User: The target is a TY-Chap N-terminal domain-containing protein from unclassified Chloroflexota. Its site mixes greasy side chains, which favor burial, with acidic ones, which are costly to take out of water. How can a 63-residue minibinder accommodate both?

Target sequence: MTRDERIALFKRDLEALMPEEDAMVLFNLAHDEDTFAQFSHVGPGEPLLCEVSNRSEGLNAHSLDTDQVAKLRAFGYEIPSPHHQANPHKDYAGDLGALAEEIEQIFRTVFGAPEDYDVESSGVMW

Starting binder: MKIVELARYLRENYPDLEIKGMNEDQNVLKVIYRGEGYFVVLRERGGEFRVRIFRRRLSKSDR

This is the structural model for those sequences.
Amino acid sequence: MTRDERIALFKRDLEALMPEEDAMVLFNLAHDEDTFAQFSHVGPGEPLLCEVSNRSEGLNAHSLDTDQVAKLRAFGYEIPSPHHQANPHKDYAGDLGALAEEIEQIFRTVFGAPEDYDVESSGVMW
Amino acid sequence: MKIVELARYLRENYPDLEIKGMNEDQNVLKVIYRGEGYFVVLRERGGEFRVRIFRRRLSKSDR
């Protein structure tokens, strides 16, 4: 996929999520479903809950290194204790186009996805 | 495995878990466990099943 195709996909499904109540959308690398960004919406007037993979494998502590953590913090994510399964997360109430570009940057720069990577979307689930 | 079977398993083995909703077409459960909300997603790939769990913000009606 191209960069513009991925950003368009992210924006499309985030826009489809916003009018929904108690719903989510999931984006994962096509070849690695354990590398993902997930978004949920409790209802109108509320921010999105944004989550990104901690790359945990089963019961292991998260596998994010210090550079990945620093980059996620720069995007405003709160990083849980390294002890367990919780994902980096934040609330978001801004422009969805900007969020779609941030998702692209996270896959490319935090998770090291190649320039031509393919992404899968769950579509809105509720 | 089907999402209904997973729901039955969770009811039988996790008495603290409350199922708030089920979408059989998308294989999604909405649960509350020990005061925290979760989406529980059942995915099939190549004849194998995986259970994926994501955080869910609770609404006023959930609390």
């Amino acid at each position: 996929m191209t960069r513009d195709e991925r950003i368009a996909l992210f924006k499309r499904d985030l826009e489809a999520l916003m009018p929904e109540e108690d719903a989510m959308v999931l984006f994962n690398l096509a070849h690695d479903e354990d590398t993902f960004a997930q978004f949920s919406h409790v209802g109108p007037g509320e921010p999105l809950l944004c989550e990104v993979s901690n790359r945990s494998e089963g019961l292991n502590a998260h596998s994010l290194d210090t550079d990945q953590v620093a980059k996620l913090r720069a995007f405003g994510y709160e990083i849980p204790s390294p002890h367990h399964q919780a994902n980096p997360h934040k609330d978001y109430a801004g422009d969805l186009g900007a969020l779609a570009e941030e998702i692209e940057q996270i896959f490319r720069t935090v998770f090291g996805a190649p320039e031509d990577y393919d992404v899968e979307s769950s579509g809105v689930m509720w | 495995m089907k999402i209904v079977e997973l729901a039955r398993y969770l009811r039988e083995n996790y008495p603290d878990l409350e199922i708030k909703g089920m979408n059989e077409d998308q294989n999604v459960l909405k649960v509350i466990y020990r005061g925290e909300g979760y989406f529980v997603v059942l995915r099939e790939r190549g004849g194998e099943f995986r259970v994926r769990i994501f955080r869910r913000r609770l609404s006023k009606s959930d609390r």

Reply: The starting binder offers a similar mixture. Its F39, F54, V28 and V41 cover a patch that includes target M24, L26, F36 and M125. Binder K30 and R56 pair with target D22, binder R43 and R50 with the acidic loop at target E33 and D34, and binder R57 with target D91. All structures and outcomes here are computed rather than measured, with each effect coming from a comparison of predicted interfaces.

User: As a first step, would a binder carrying Q26I/L58Q outcompete the starting design for the target?

Reply: No, it is predicted to lose by a wide margin. Binder Q26 reaches from a loop to hydrogen bond with the backbone of target V124 and W126 and rests on M125, while binder L58 only grazes target V42. The variant cannot be placed reliably. Isoleucine has no polar side chain to make those bonds, a plausible cause, though the two replacements are not separated.

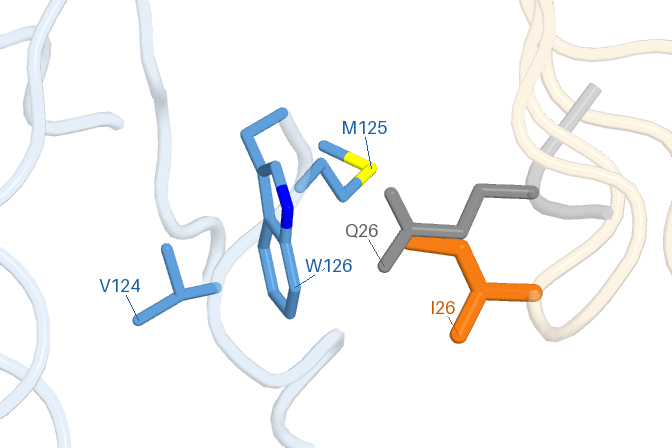
Q26I is shown beside target V124, M125 and W126, with the old side chain gray, the new one orange and target residues blue. These views use one predicted model apiece and draw its polar contacts as dashes; only those that persist from model to model count as bonds in the text.

User: Is the R45L/R52V variant going to bind the target worse?

Reply: Yes, worse, according to the prediction. Binder R52, on the fourth strand, lies against target E33 and hydrogen bonds to its backbone, whereas valine makes no lasting contact. Binder L45 does settle against E33, but binder R50 loses its salt bridge to that residue. Hydrocarbon is probably a poor substitute for arginine beside this acidic loop.

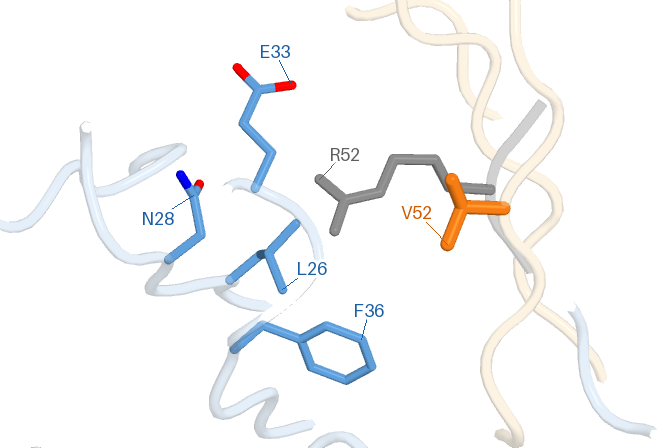
R52V is shown with target L26, N28, E33 and F36.

User: How would binding shift if the binder took on K30N/R57I?

Reply: It is expected to weaken sharply. Binder K30, on the second strand, holds target D22 by a salt bridge and a bond to its backbone, and also leans on W126. Binder R57, in a loop, pairs with target D91 and lies on L49. No dependable arrangement emerges for the variant, perhaps because two charge pairs go at once.

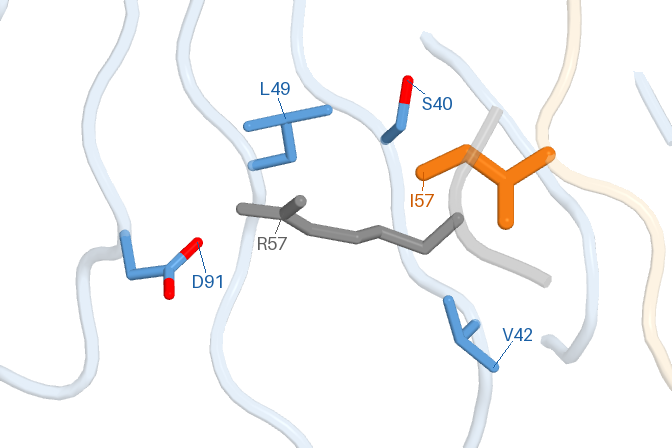
R57I is shown with target S40, V42, L49 and D91.

User: Does the F39Q variant still hold onto the target as well as before?

Reply: No, in the model it holds on less well. Binder F39, on the third strand, nestles against target D22, A23, M24 and S40, and glutamine keeps only M24. Binder N23 and Q26 also lose their packing against the target's tail. As a lone replacement, this suggests that a broad nonpolar ring fills the spot better than a flexible amide.

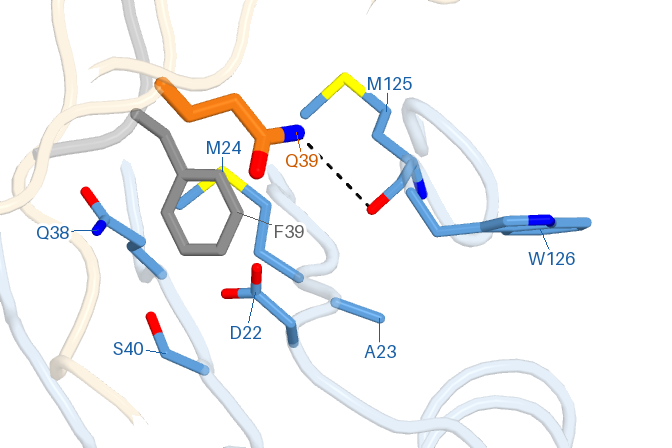
F39Q is shown among target residues including D22, A23, M24 and S40.

User: Does N23R/V41Y weaken or strengthen the association?

Reply: It weakens the predicted association. Both new side chains keep the old partners, target W126 for binder position 23 on the first strand and target M125 for position 41 on the third. However, binder V28 shifts from M125 to W126, and binder K30 loses its bond to the target D22 backbone, although binder S59 gains a bond to D22. The extra bulk may unsettle neighboring contacts.

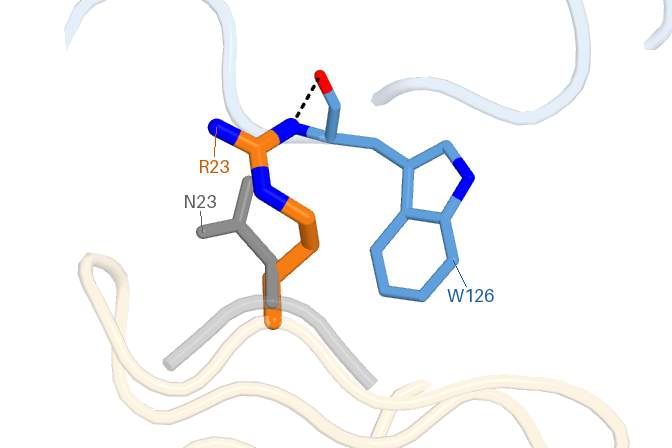
N23R is shown beside target W126.

User: In what direction, if any, would Q26R/F39L move binding?

Reply: Steeply downward, by the prediction. This step removes both the amide that bonds to the backbone of target V124 and W126 and the ring that sits on target A23 and M24. Arginine is longer than glutamine and leucine covers less than phenylalanine, so either could fit poorly, but the modelled complex is too uncertain to tell.

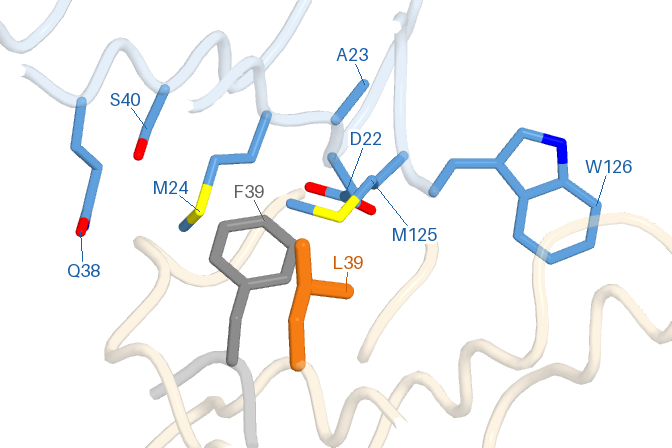
F39L is shown with nearby target residues including D22, A23, M24 and S40.

User: Would V28I/L58K outcompete the best design so far?

Reply: Plausibly not, as their predicted binding looks evenly matched. On the binder's second strand, I28 keeps target M125 and adds M24, but binder V41 loses M125, which may cancel the gain. Binder K58 skims target V42 just as leucine does. The starting design remains the best so far.

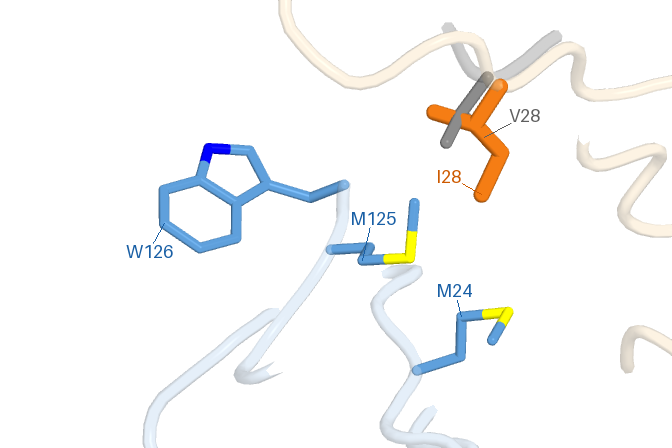
V28I is shown with target M24, M125 and W126.

User: Is R50M/F54Y going to bind the target worse?

Reply: Yes, it is expected to. Both positions lie on the binder's fourth strand. Methionine gives up the salt bridges to target E33 and D34, and tyrosine keeps target M24, L26 and Q38 but loses F36. A new salt bridge from binder R52 to target D34 and a backbone bond from binder R55 to target Q38 apparently do not compensate.

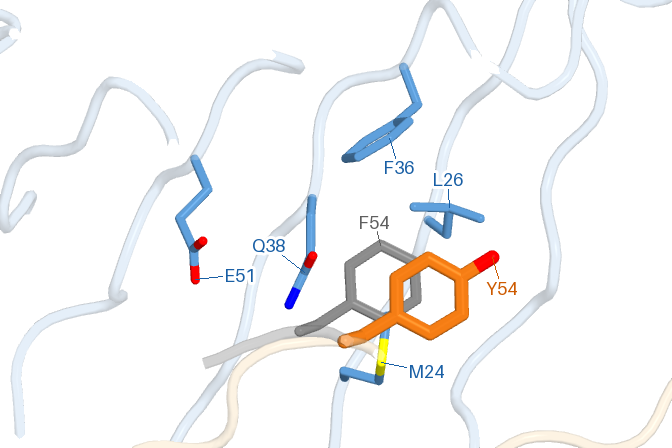
F54Y is shown with target M24, L26, F36, Q38 and E51.

User: How would binding shift with R50E/F54L at those same positions?

Reply: The prediction is that it would weaken. The variant has no trustworthy placement, so its contacts are unknown. Glutamate would bring a negative charge toward target E33 and D34, and leucine would offer less surface to target M24, L26 and F36. Either could contribute.

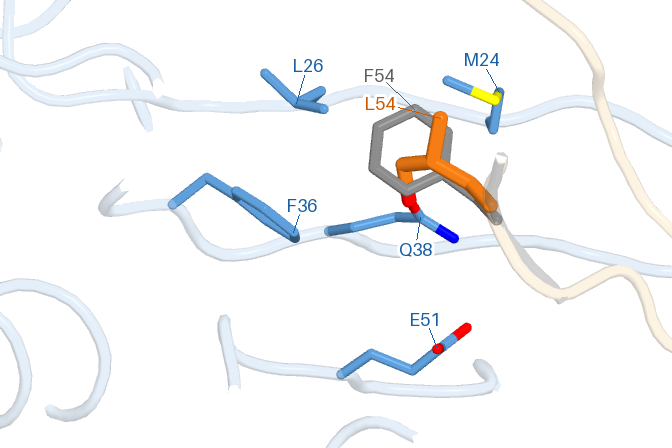
F54L is shown with target M24, L26, F36, Q38 and E51.

User: Does F39H/R45K hold onto the target as well as before?

Reply: No, its computed hold is weaker. Binder H39 retains only target M24, just as glutamine does there. At binder position 45, a glancing contact with target E33 becomes one with A30. The resemblance to F39Q suggests that a smaller, polar ring cannot stand in for phenylalanine, though R45K may share the blame.

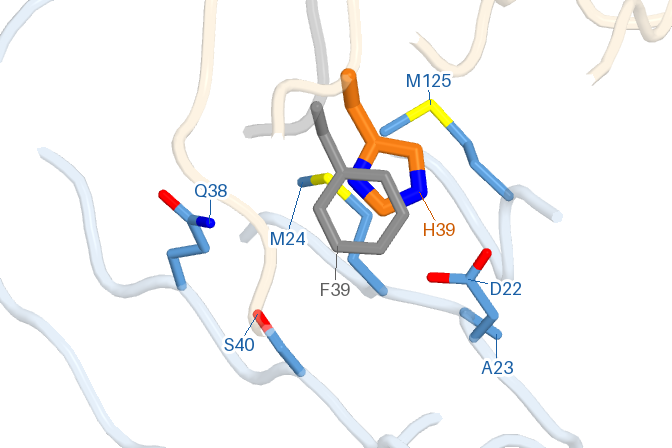
F39H is shown among target residues including D22, A23, M24 and S40.

User: Does E18R/R52H weaken or strengthen the association?

Reply: It strengthens it in the model, and both replacements carry forward in the best design so far. Binder position 18, on the first strand, has no steady target contact before or after. Binder H52 only brushes target E33 and D34, giving up arginine's bond to the E33 backbone. Meanwhile binder V41 gains target M24, and binder R43 gains a hydrogen bond to target N28. The shorter histidine may let its neighbors settle, and E18R may suit an acidic target from a distance, but neither can be credited alone.

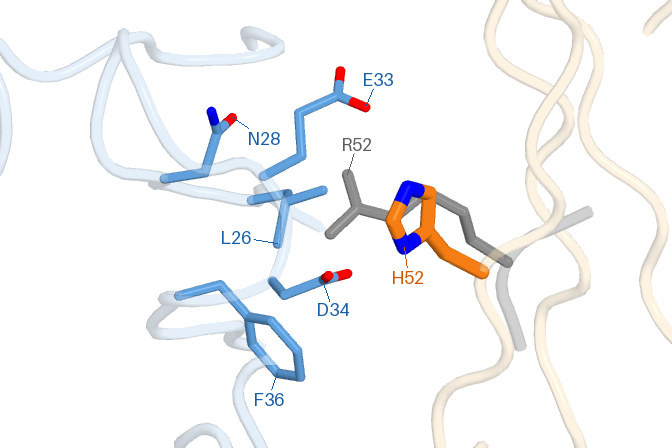
R52H is shown with target L26, N28, E33, D34 and F36.

User: In what direction, if any, would K30V/R45V move binding from there?

Reply: Far downward, as modelled. In the best design so far, binder R45 forms salt bridges from the third strand to target E33 and E120, and binder K30 still grips target D22 and W126. The variant finds no convincing position on the target, plausibly because valine has neither the reach nor the charge for either job.

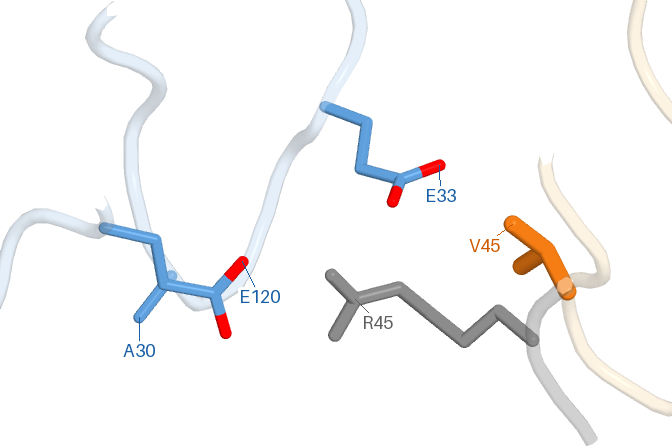
R45V is shown with target A30, E33 and E120.

User: Would R43H/H52N outcompete the best design so far?

Reply: No, it is predicted to lose heavily. Binder R43, on the third strand, hydrogen bonds to target N28 and pairs with E33, while histidine hardly reaches E33. Binder N52 makes no stable contact, and binder V41 slips off target M24. The shorter side chains seem to leave this polar region poorly engaged.

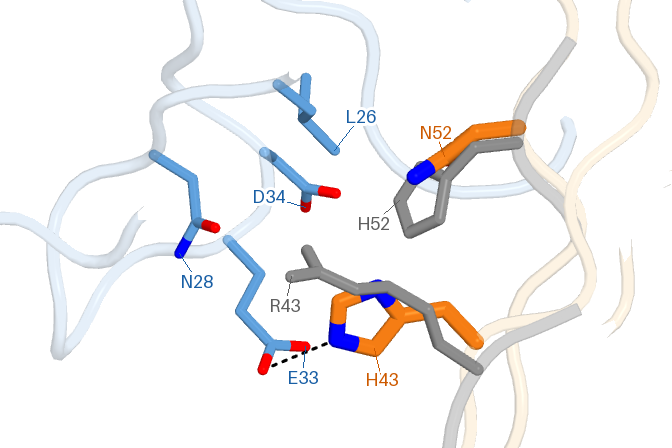
R43H/H52N is shown with target L26, N28, E33 and D34.

User: Is G46K/R55L going to bind the target worse?

Reply: No, it is expected to bind better, and both replacements are kept. On the fourth strand, binder L55 preserves the backbone hydrogen bond and packing with target E51 and adds packing against H89. The arginine it replaces makes no salt bridge to E51, so its charge may be dispensable. Binder position 46, in a loop, has no persistent target contact either way, although an indirect contribution cannot be excluded.

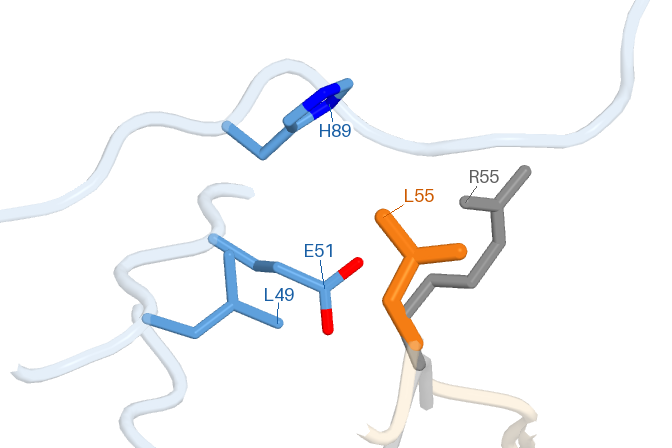
R55L is shown with target L49, E51 and H89.

User: How would binding shift if that design took on K30H/H52N?

Reply: Predicted binding would fall a long way. The step removes the lysine that pairs with target D22 and the histidine that now rests on target E33, and no reliable complex results. Histidine is shorter than lysine and mostly uncharged, so losing the D22 salt bridge is a reasonable explanation, as it is with asparagine and valine at binder position 30.

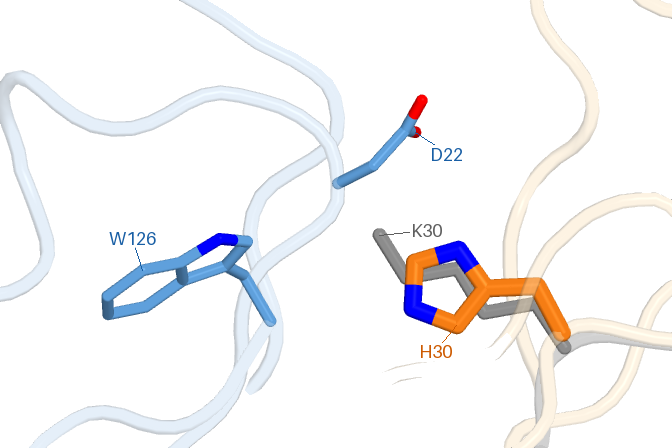
K30H is shown with target D22 and W126.

User: Does G21A/H52D still hold on as well as the best design so far?

Reply: No, it is modelled as holding on less well. Binder position 21, on the first strand, makes no steady contact as either residue. Binder D52 loses histidine's contact with target E33, and binder R43 loses its salt bridge there too. Repulsion between aspartate and the target's acidic loop is a likely factor.

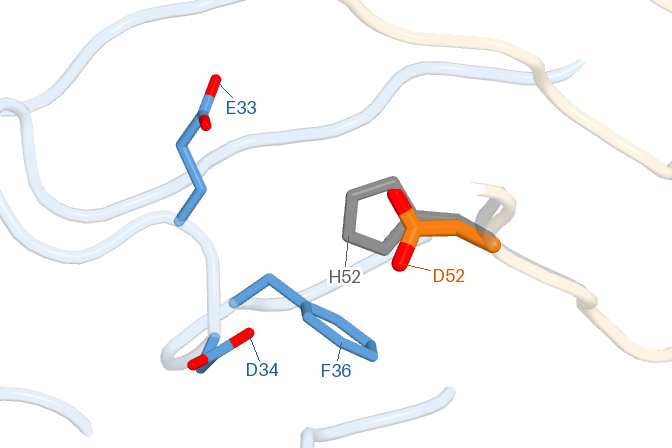
H52D is shown with target E33, D34 and F36.

User: Does F54H/R56N weaken or strengthen the association?

Reply: It greatly weakens the computed association. Binder F54 spans target M24, L26, F36, Q38 and E51, and binder R56, in the following loop, forms a salt bridge with target D22. The variant's placement is too doubtful to read. Making the ring smaller and more polar while removing a charge pair probably undermines both kinds of contact.

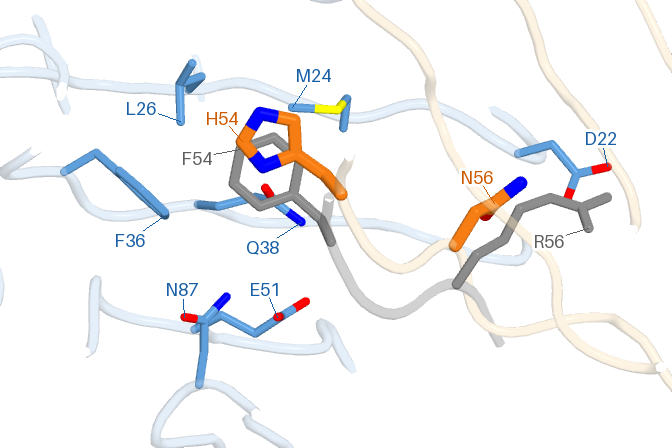
F54H/R56N is shown among target residues including D22, M24, L26, F36 and Q38.

User: In what direction, if any, would N23V/Q26Y move binding?

Reply: Downward, in the prediction. Binder V23 sits more closely on target W126 than asparagine does, and binder Y26 still lies against target M125. But glutamine's hydrogen bonds to the backbone of target V124 and W126 disappear, and binder K30 and F39 lose contact with target W126 and A23, respectively. Packing alone seems not to replace those bonds.

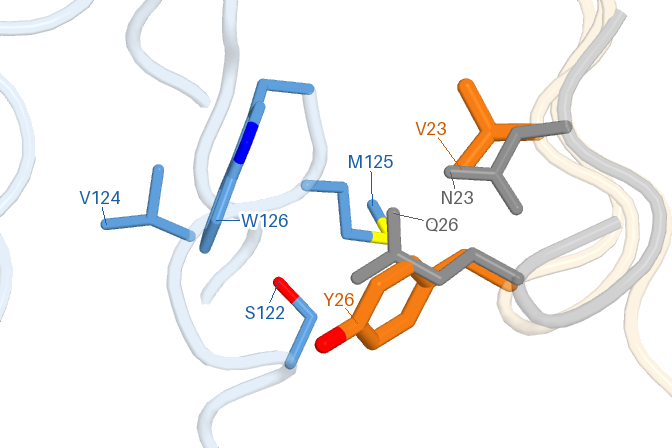
N23V/Q26Y is shown with target S122, V124, M125 and W126.

User: Would V28L outcompete the best design so far?

Reply: Yes, it is predicted to, and the replacement is kept. Binder L28 reaches both target M125 and W126, where valine meets only M125, and binder V41 gains contact with M125 as well. This gain belongs to a single replacement. Shape may matter more than size, since the equally large isoleucine reaches toward target M24 with no benefit, although that variant has an earlier background and also carries L58K.

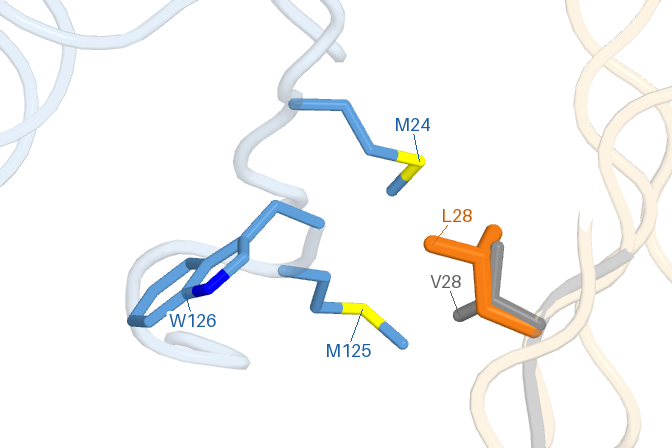
V28L is shown with target M24, M125 and W126.

User: Which design is best overall, and what does this target want from a binder?

Reply: The best carries E18R/V28L/G46K/R52H/R55L. Its predicted binding is far better than that of the start, and its interface is modelled with confidence.

Final binder: MKIVELARYLRENYPDLRIKGMNEDQNLLKVIYRGEGYFVVLRERKGEFRVHIFLRRLSKSDR

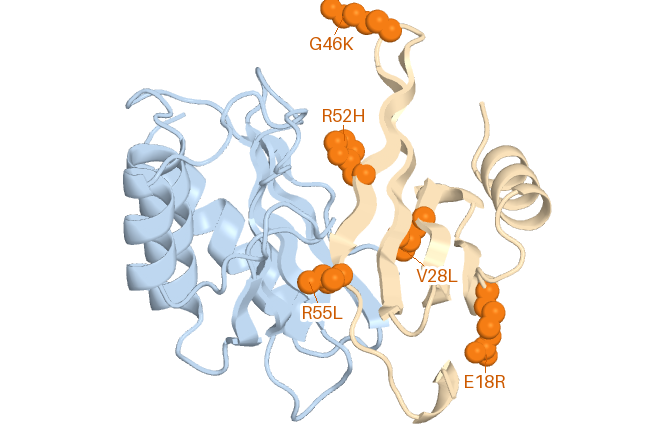
The whole final complex is shown with the target pale blue, the binder pale orange and the side chains that differ from the start as orange spheres.

The predictions favor a nonpolar center, with binder F39 over target A23 and M24 and binder F54 over target M24, L26 and F36. Aliphatic side chains extend it: binder L28 against target M125 and W126, binder V41 against both target methionines, and binder L55 against target E51 and H89.

Around that center, they favor long positive side chains facing the acids: binder K30 and R56 at target D22, binder R45 at target E33 and E120, binder R50 at target D34, and binder R57 at target D91. Hydrogen bonds complete the rim, from the amides of binder N23 and Q26 to the backbone of the target's tail, from binder R43 to target N28, and from the compact binder H52 to target E33.

The evidence is most direct for binder F39 and L28, since the other replacements come in pairs. With that caution, the predictions argue against making either phenylalanine smaller or more polar, giving up the amide of binder Q26, removing the charge of binder K30 or the rim arginines, or placing acidic side chains opposite target E33 and D34.